The target is a TIGR03086 family metal-binding protein from Mycobacterium tuberculosis: MDPLMAHQRAQDAFAALLANVRADQLGGPTPCSEWTINDLIEHVVGGNEQVGRWAASPIEPPARPDGLVAAHQAAAAVAHEIFAAPGGMSATFKLPLGEVPGQVFIGLRTTDVLTHAWDLAAATGQSTDLDPELAVERLPPPP

The starting binder is an antibody Fv: VH: EVQLVQSGAEVKKPGSSVKVSCKASGYIFTNYAIHWVRQAPGQGLEWIGYINPHNGNTKYAQKFQGRVTLTSDKSTSTAYMELSSLRSEDTAVYYCARFEDHFDVLDVWGQGTTVTVSS VL: DIQMTQSPSSLSASVGDRVTITCRASEHIHMGVSWYQQKPGKVPKLLIYNAFLLSEGVPSRFSGSGSGTDFTLTISSLQPEDVATYYCQHYRFGILTFGQGTRLEIK

Here is the predicted structure of the unmutated complex.
């Protein structure tokens, strides 16, 4: 699957689940370690915002709009634009444990978002039958 | 430079307790959990538990539940592990390590503290 | 709790050999495996994270692969300084789990 398409589909899957999260659920537990549902959402949104911060020329994320879906979609769109830009797949990203090219980092983001989409679905009683083609895709090393 | 510096070696009697310190430097202490791992002579790595210095939350491996207490002091950037009711099989090197939560790994390790339990 | 089972528990190989160490998770963990190297008398050192990404400063002869339940650490051409015990690790639900270790020797 094309990495940009896989990335967009994973972000869309998470957004669809967020649309069904109620405010009174945010303090509830998740399958992820000690995270509440709010912590899990913050992790995914923050991880998307971090794409710009780890770019070779760092980009500060814009202020989050109100609402869970809007905040997620705004951060996801900025991350996607950075990867999709000319040279984005070959650009260097400075991660905490070492530098990686964009074509590797987009895969890491896609896996993180999809894994936590599964966690969010489980935590909120939604279907864990996410995007089947994307869900069964092993996340191979970049080409 | 990110560092974790542990307290010195301890010789203890069975039934006593030990408290090992782990002083962090070169990073924002409250941004990373500290995990504790031990290694008995000739044996593999055994996870003990973690503390999150931001909020004081802890989790312990089932084997150590009831005998281990993890604490931290934000003002000195120091984490502590106390193990009580010591036995000879608690003889090990005890490590603290920083948890990097984007990839769920232990990215920085202390030098280790040898605890010897003998009668 | 997830269990991480390594094989072999020890092996001996010659300089220049291709070495393969495996780690099996008791359930599906996606790419959630890291590998640590512990040289004799030294503290453990992160070698590989996210199943295939090399930590900073790790020589390119090291590689990781796998997904789901079966993971592999490979040394493409064994060097004398690679004598160590290798551990796989996973983390989920606040529980950090190590494999039992694989002792690698030169012979």

The Fv meets a target loop at Pro31, Cys32 and Glu34, a hydrophobic patch around Leu95, Pro96, Leu97 and Val100, and helices bearing Trp54, Val104 and Leu108. Numbering is sequential along each chain, and residues without a VH or VL label belong to the target. The structures are modeled, so every binding effect is a prediction.

The first mutant, VL Y49F with VL L54M, is predicted to bind worse than the start. Framework residue VL Tyr49 rests against Leu97, which VL Leu54 in CDR-L2 only grazes. The mutant has no reliable pose, so we cannot trace the cost to either replacement.

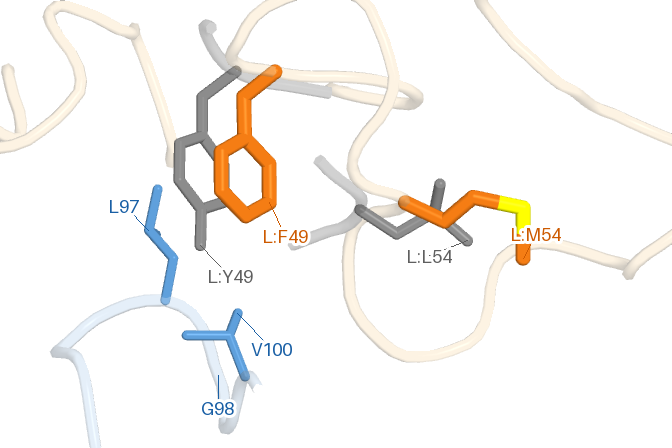
VL Y49F and L54M near Leu97, Gly98 and Val100, with old side chains gray, new ones orange and target residues blue. The close-ups each come from a single predicted structure, whose polar contacts are dashed; the text goes by what most predictions agree on, which may be fewer bonds.

Under VH D104H, predicted affinity goes down. VH Asp104 in CDR-H3 has no stable target contact, yet with histidine the Fv cannot be placed confidently. The aspartate may support the loop's shape.

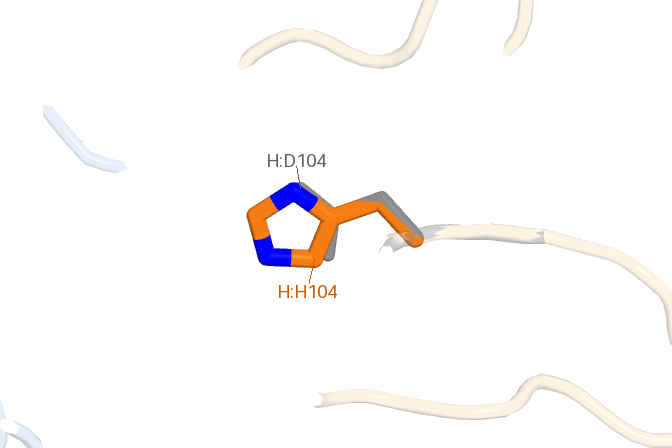
VH D104H laid onto the earlier pose, with no target residue close enough to draw.

Versus the running best, the mutant combining VH F103R, VL N50D and VL L53N is predicted to be the weaker binder. VH Phe103 covers Leu95, Leu97 and Leu108, VL Asn50 meets Leu108, and VL Leu53 lies against Val100, Val104 and Leu108. No convincing pose remains, plausibly because charged and polar groups now face a greasy surface.

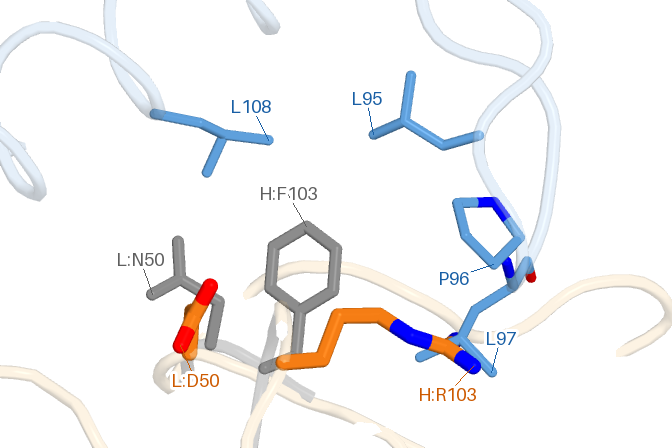
VH F103R and VL N50D laid onto the earlier pose, beside Leu95, Pro96, Leu97 and Leu108.

Modeled binding after VH Y32H, VL S55V and VL Y91F is stronger, and this becomes the running best. Neither VH 32 nor VL 91 holds a target contact before or after, VL 55 still only brushes Leu97, and VH Phe103 actually loses its packing on Leu97. The contacts do not explain the gain.

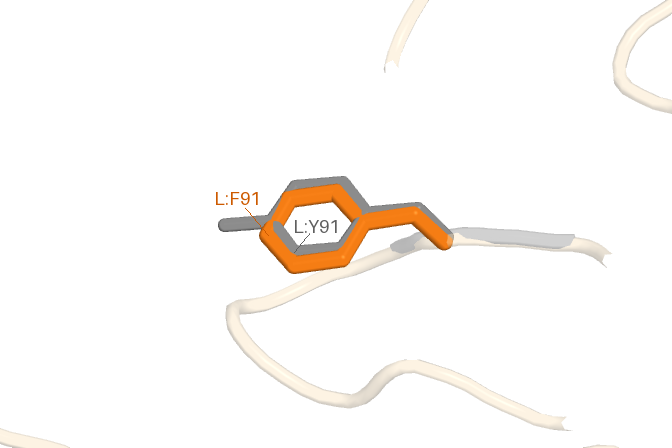
VL Y91F, with the old binder laid onto the new pose and no target residue close enough to draw.

The VL Y49R mutant is predicted to bind far worse. Where tyrosine lay against Leu97, arginine leaves no trustworthy pose. A long, positively charged side chain is presumably hard to accommodate beside that leucine.

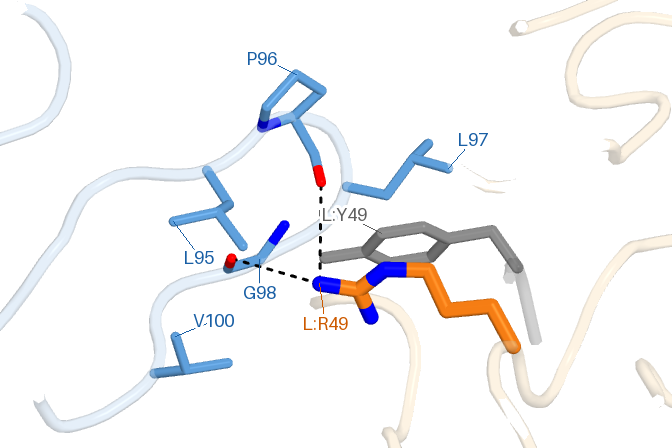
VL Y49R beside the target stretch from Leu95 to Val100.

Under VH H102W with VL F93Y, predicted affinity goes up, and both are carried forward. In CDR-H3, the larger indole keeps the histidine's contact with Trp54 and adds Gly47 and Gln50. In CDR-L3, the phenylalanine was by now only skimming Cys32, Ser33 and Glu34, whereas tyrosine packs against Pro31, Cys32 and Ser33 and makes backbone hydrogen bonds involving Pro31 and Ser33. Either replacement could account for the gain.

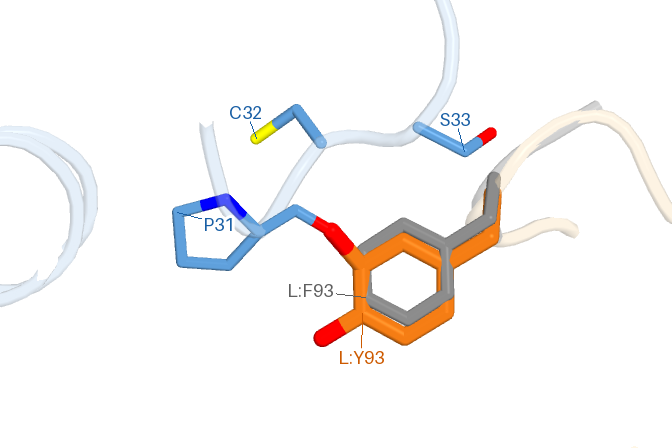
VL F93Y near Pro31, Cys32 and Ser33, with the old binder laid onto the new pose.

Versus the running best, the VH E100L mutant is computed to be the stronger binder, and it takes over. The CDR-H3 glutamate lay against Pro96; leucine instead meets Leu97, probably a better match than a carboxylate for this nonpolar patch. Across the interface, VH Tyr50 trades its hydrogen bond to Glu34 for bonds to Ser33 and the Glu34 backbone, which VH Asn52 also engages. These gains come despite the loss of VH Asp107's packing on Leu97 and VL Tyr93's backbone bond with Ser33.

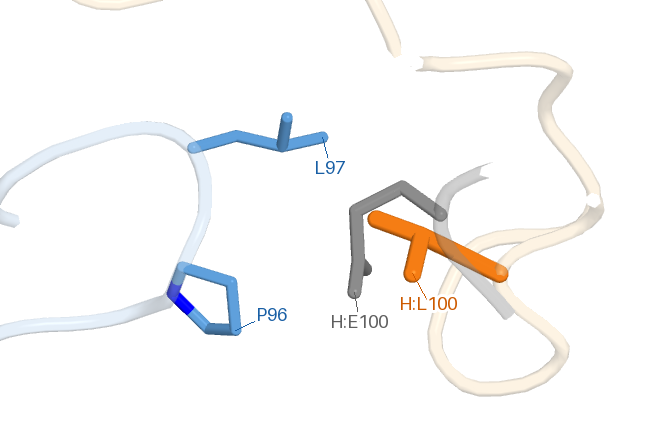
VH E100L beside Pro96 and Leu97.

Predicted binding after VL Y49R with VL L54F is much weaker. The original residues both touch Leu97, VL Leu54 only lightly, and the mutant has no dependable pose. This echoes the result for arginine alone and says little about the phenylalanine.

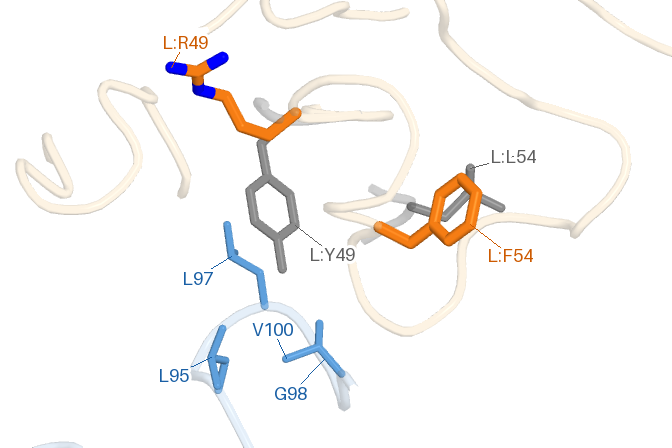
VL Y49R and L54F laid onto the earlier pose, near Leu95, Leu97, Gly98 and Val100.

The mutant with VH Y50H and VL Y49D is expected to bind about equally, so the running best stays. Histidine gives up the tyrosine's hydrogen bonds to Ser33 and Glu34, while aspartate still packs against Leu97. CDR-H3 may compensate: VH Asp101 leaves Trp35, but it and VH Trp102 gain hydrogen bonds to His43, and VH Leu100 reaches Pro96. At least in this pairing, VL 49 need not be aromatic.

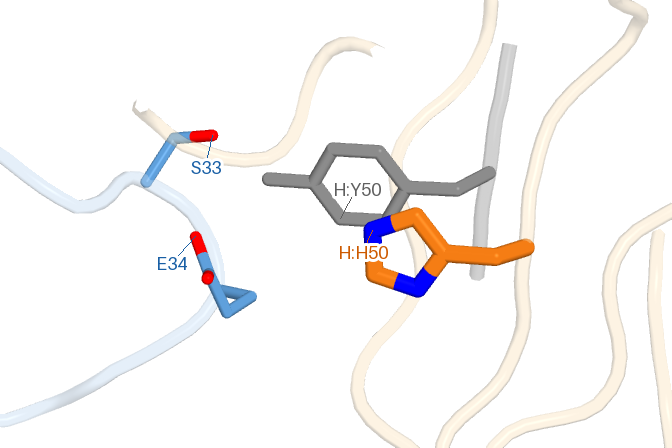
VH Y50H beside Ser33 and Glu34.

Under VH Y50T, VH D107G and VL G94M, predicted affinity goes down sharply. Threonine loses all the tyrosine's contacts with Ser33 and Glu34, glycine drops a slight touch on Leu97, and methionine packs against Ser33. VH Asn55 also loses its bonds to Glu34 and Asp39. The new packing apparently cannot make up for a disrupted CDR-H2 network.

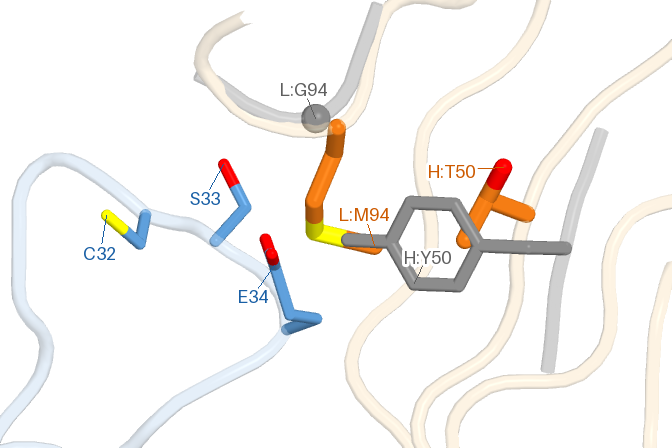
VL G94M and VH Y50T near Cys32, Ser33 and Glu34.

Versus the running best, the mutant with VH N55L, VH K59R and VL G94A is predicted to be the weaker binder. Arginine gains a hydrogen bond to Ser33 and a salt bridge with Glu34, and alanine packs against Glu34. But leucine cannot reproduce the asparagine's bonds to Asp39 and the Glu34 backbone, and VH Tyr50 and VH Asn52 lose their bonds to this loop too. Those losses seem to outweigh the salt bridge.

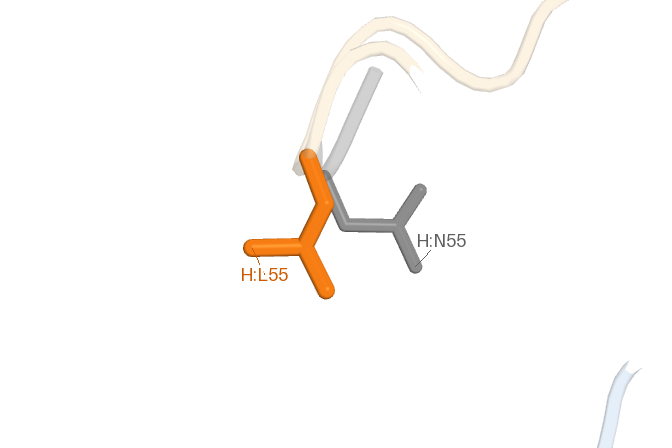
VH N55L, with the old binder laid onto the new pose and no target residue close enough to draw.

Modeled binding after VH D101P with VL Y49L is much weaker. VH Asp101 lay against Trp35 and His43, and VL Tyr49 against Leu97; the mutant finds no credible pose. Proline may distort CDR-H3, though we cannot separate its effect from the leucine's.

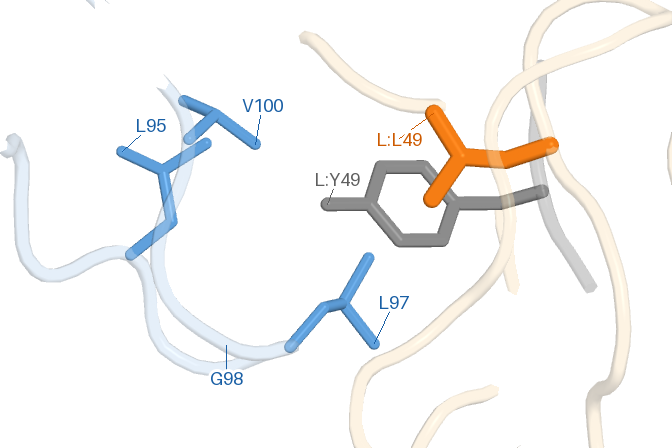
VL Y49L near Leu95, Leu97, Gly98 and Val100.

The mutant with VH H54K, VH W102N and VL Y93H is predicted to bind far worse. Lysine loses the histidine's hydrogen bond to Asp39, despite its complementary charge. Asparagine keeps Trp54 but not Pro96, which VH Trp102 touches in the running best. VL His93 retains Pro31 and a hydrogen bond to Asp119, but sheds the tyrosine's packing on Cys32 and Asp119. The smaller side chains probably cover too little surface.

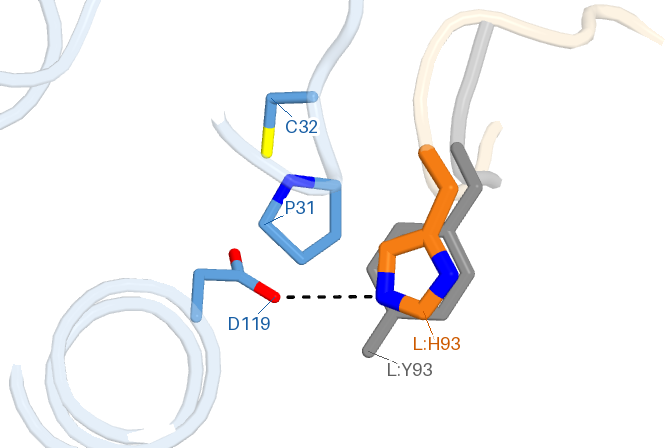
VL Y93H beside Pro31, Cys32 and Asp119.

Under VL R92S, predicted affinity goes down. Neither side chain at this CDR-L3 position holds a target contact, yet VH Tyr50, VH Asn52 and VH Asn57 each lose a hydrogen bond to Ser33 or Glu34. The effect looks indirect, perhaps through how the Fv is seated.

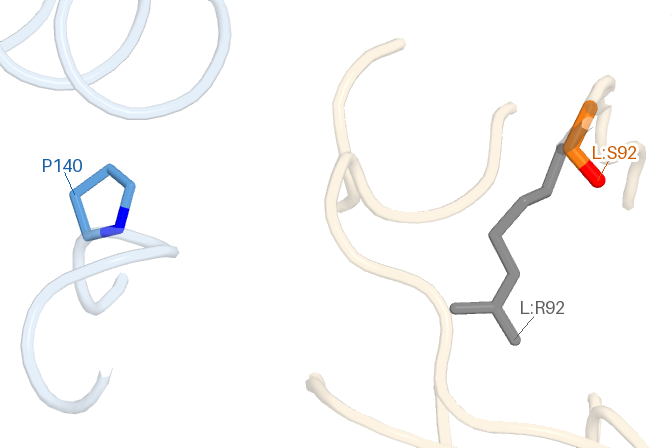
VL R92S near Pro140.

Versus the running best, the VL F91N mutant is computed to be the weaker binder. In the current pose the phenylalanine packs against Glu34, and asparagine loses that contact. VH Tyr50 and VH Lys59 gain hydrogen bonds, but VH Asn55 and VH Asn57 each lose one, and VH Asp101 leaves Trp35. The ring may help brace the neighboring loops.

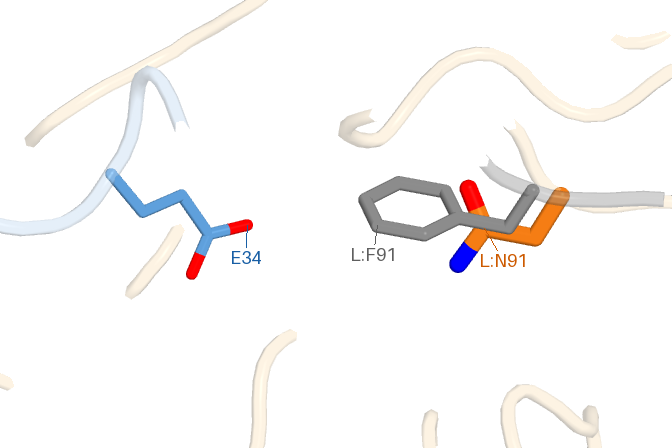
VL F91N beside Glu34.

Predicted binding after VH K59I with VL L53M is much weaker. Methionine keeps the leucine's contacts with Val104 and Leu108, and isoleucine, like lysine, only grazes the Ser33 loop. Those contacts explain little, but elsewhere VH Tyr50 and VH Asn52 again lose their bonds to Ser33 and the Glu34 backbone.

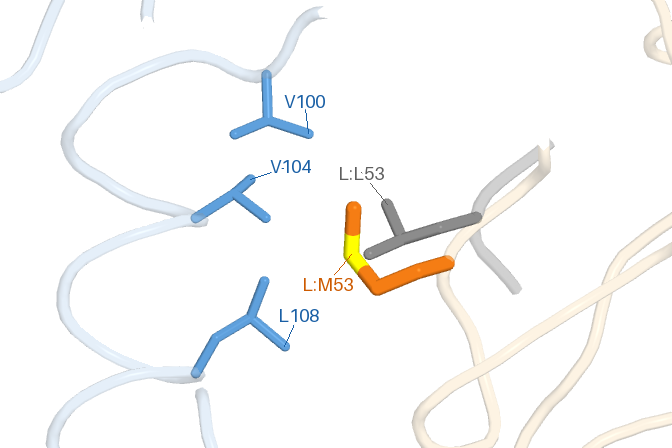
VL L53M beside Val100, Val104 and Leu108.

The best design overall carries VH Y32H, E100L and H102W with VL S55V, Y91F and F93Y. It has a confidently modeled interface and is predicted to bind far better than the start: VH: EVQLVQSGAEVKKPGSSVKVSCKASGYIFTNHAIHWVRQAPGQGLEWIGYINPHNGNTKYAQKFQGRVTLTSDKSTSTAYMELSSLRSEDTAVYYCARFLDWFDVLDVWGQGTTVTVSS VL: DIQMTQSPSSLSASVGDRVTITCRASEHIHMGVSWYQQKPGKVPKLLIYNAFLLVEGVPSRFSGSGSGTDFTLTISSLQPEDVATYYCQHFRYGILTFGQGTRLEIK

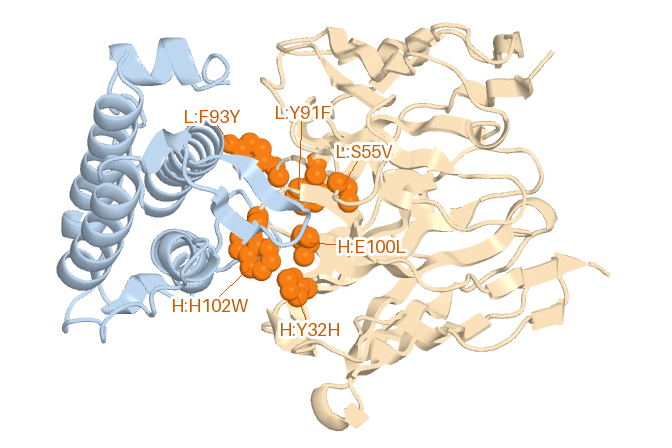
The final complex, target pale blue and binder pale orange, with side chains that differ from the start as orange spheres.

For this target, the predictions favor nonpolar side chains over the hydrophobic patch: VH Leu100 and VL Leu46 on Leu97, VH Phe103 across Leu95 to Leu97, and VL Leu53 on Val104 and Leu108. Tyrosine serves at VL 49, although aspartate is tolerated in one pairing, and VL Glu56 adds a backbone bond to Leu97. Large aromatics suit VH 102, against Trp54 and Pro96, and VL 91 and VL 93, with Phe against Glu34 and Tyr against Pro31, Cys32 and Asp119.

Around Ser33, Glu34 and Asp39, the predictions favor the hydrogen-bonding side chains of CDR-H2: VH Tyr50, Asn52, His54, Asn55 and Asn57. They argue against arginine at VL 49, wholesale polar replacement over the hydrophobic patch, and trading that network for a lone salt bridge. Even VH Asp104 and VL Arg92, with no stable target contact, appear worth keeping.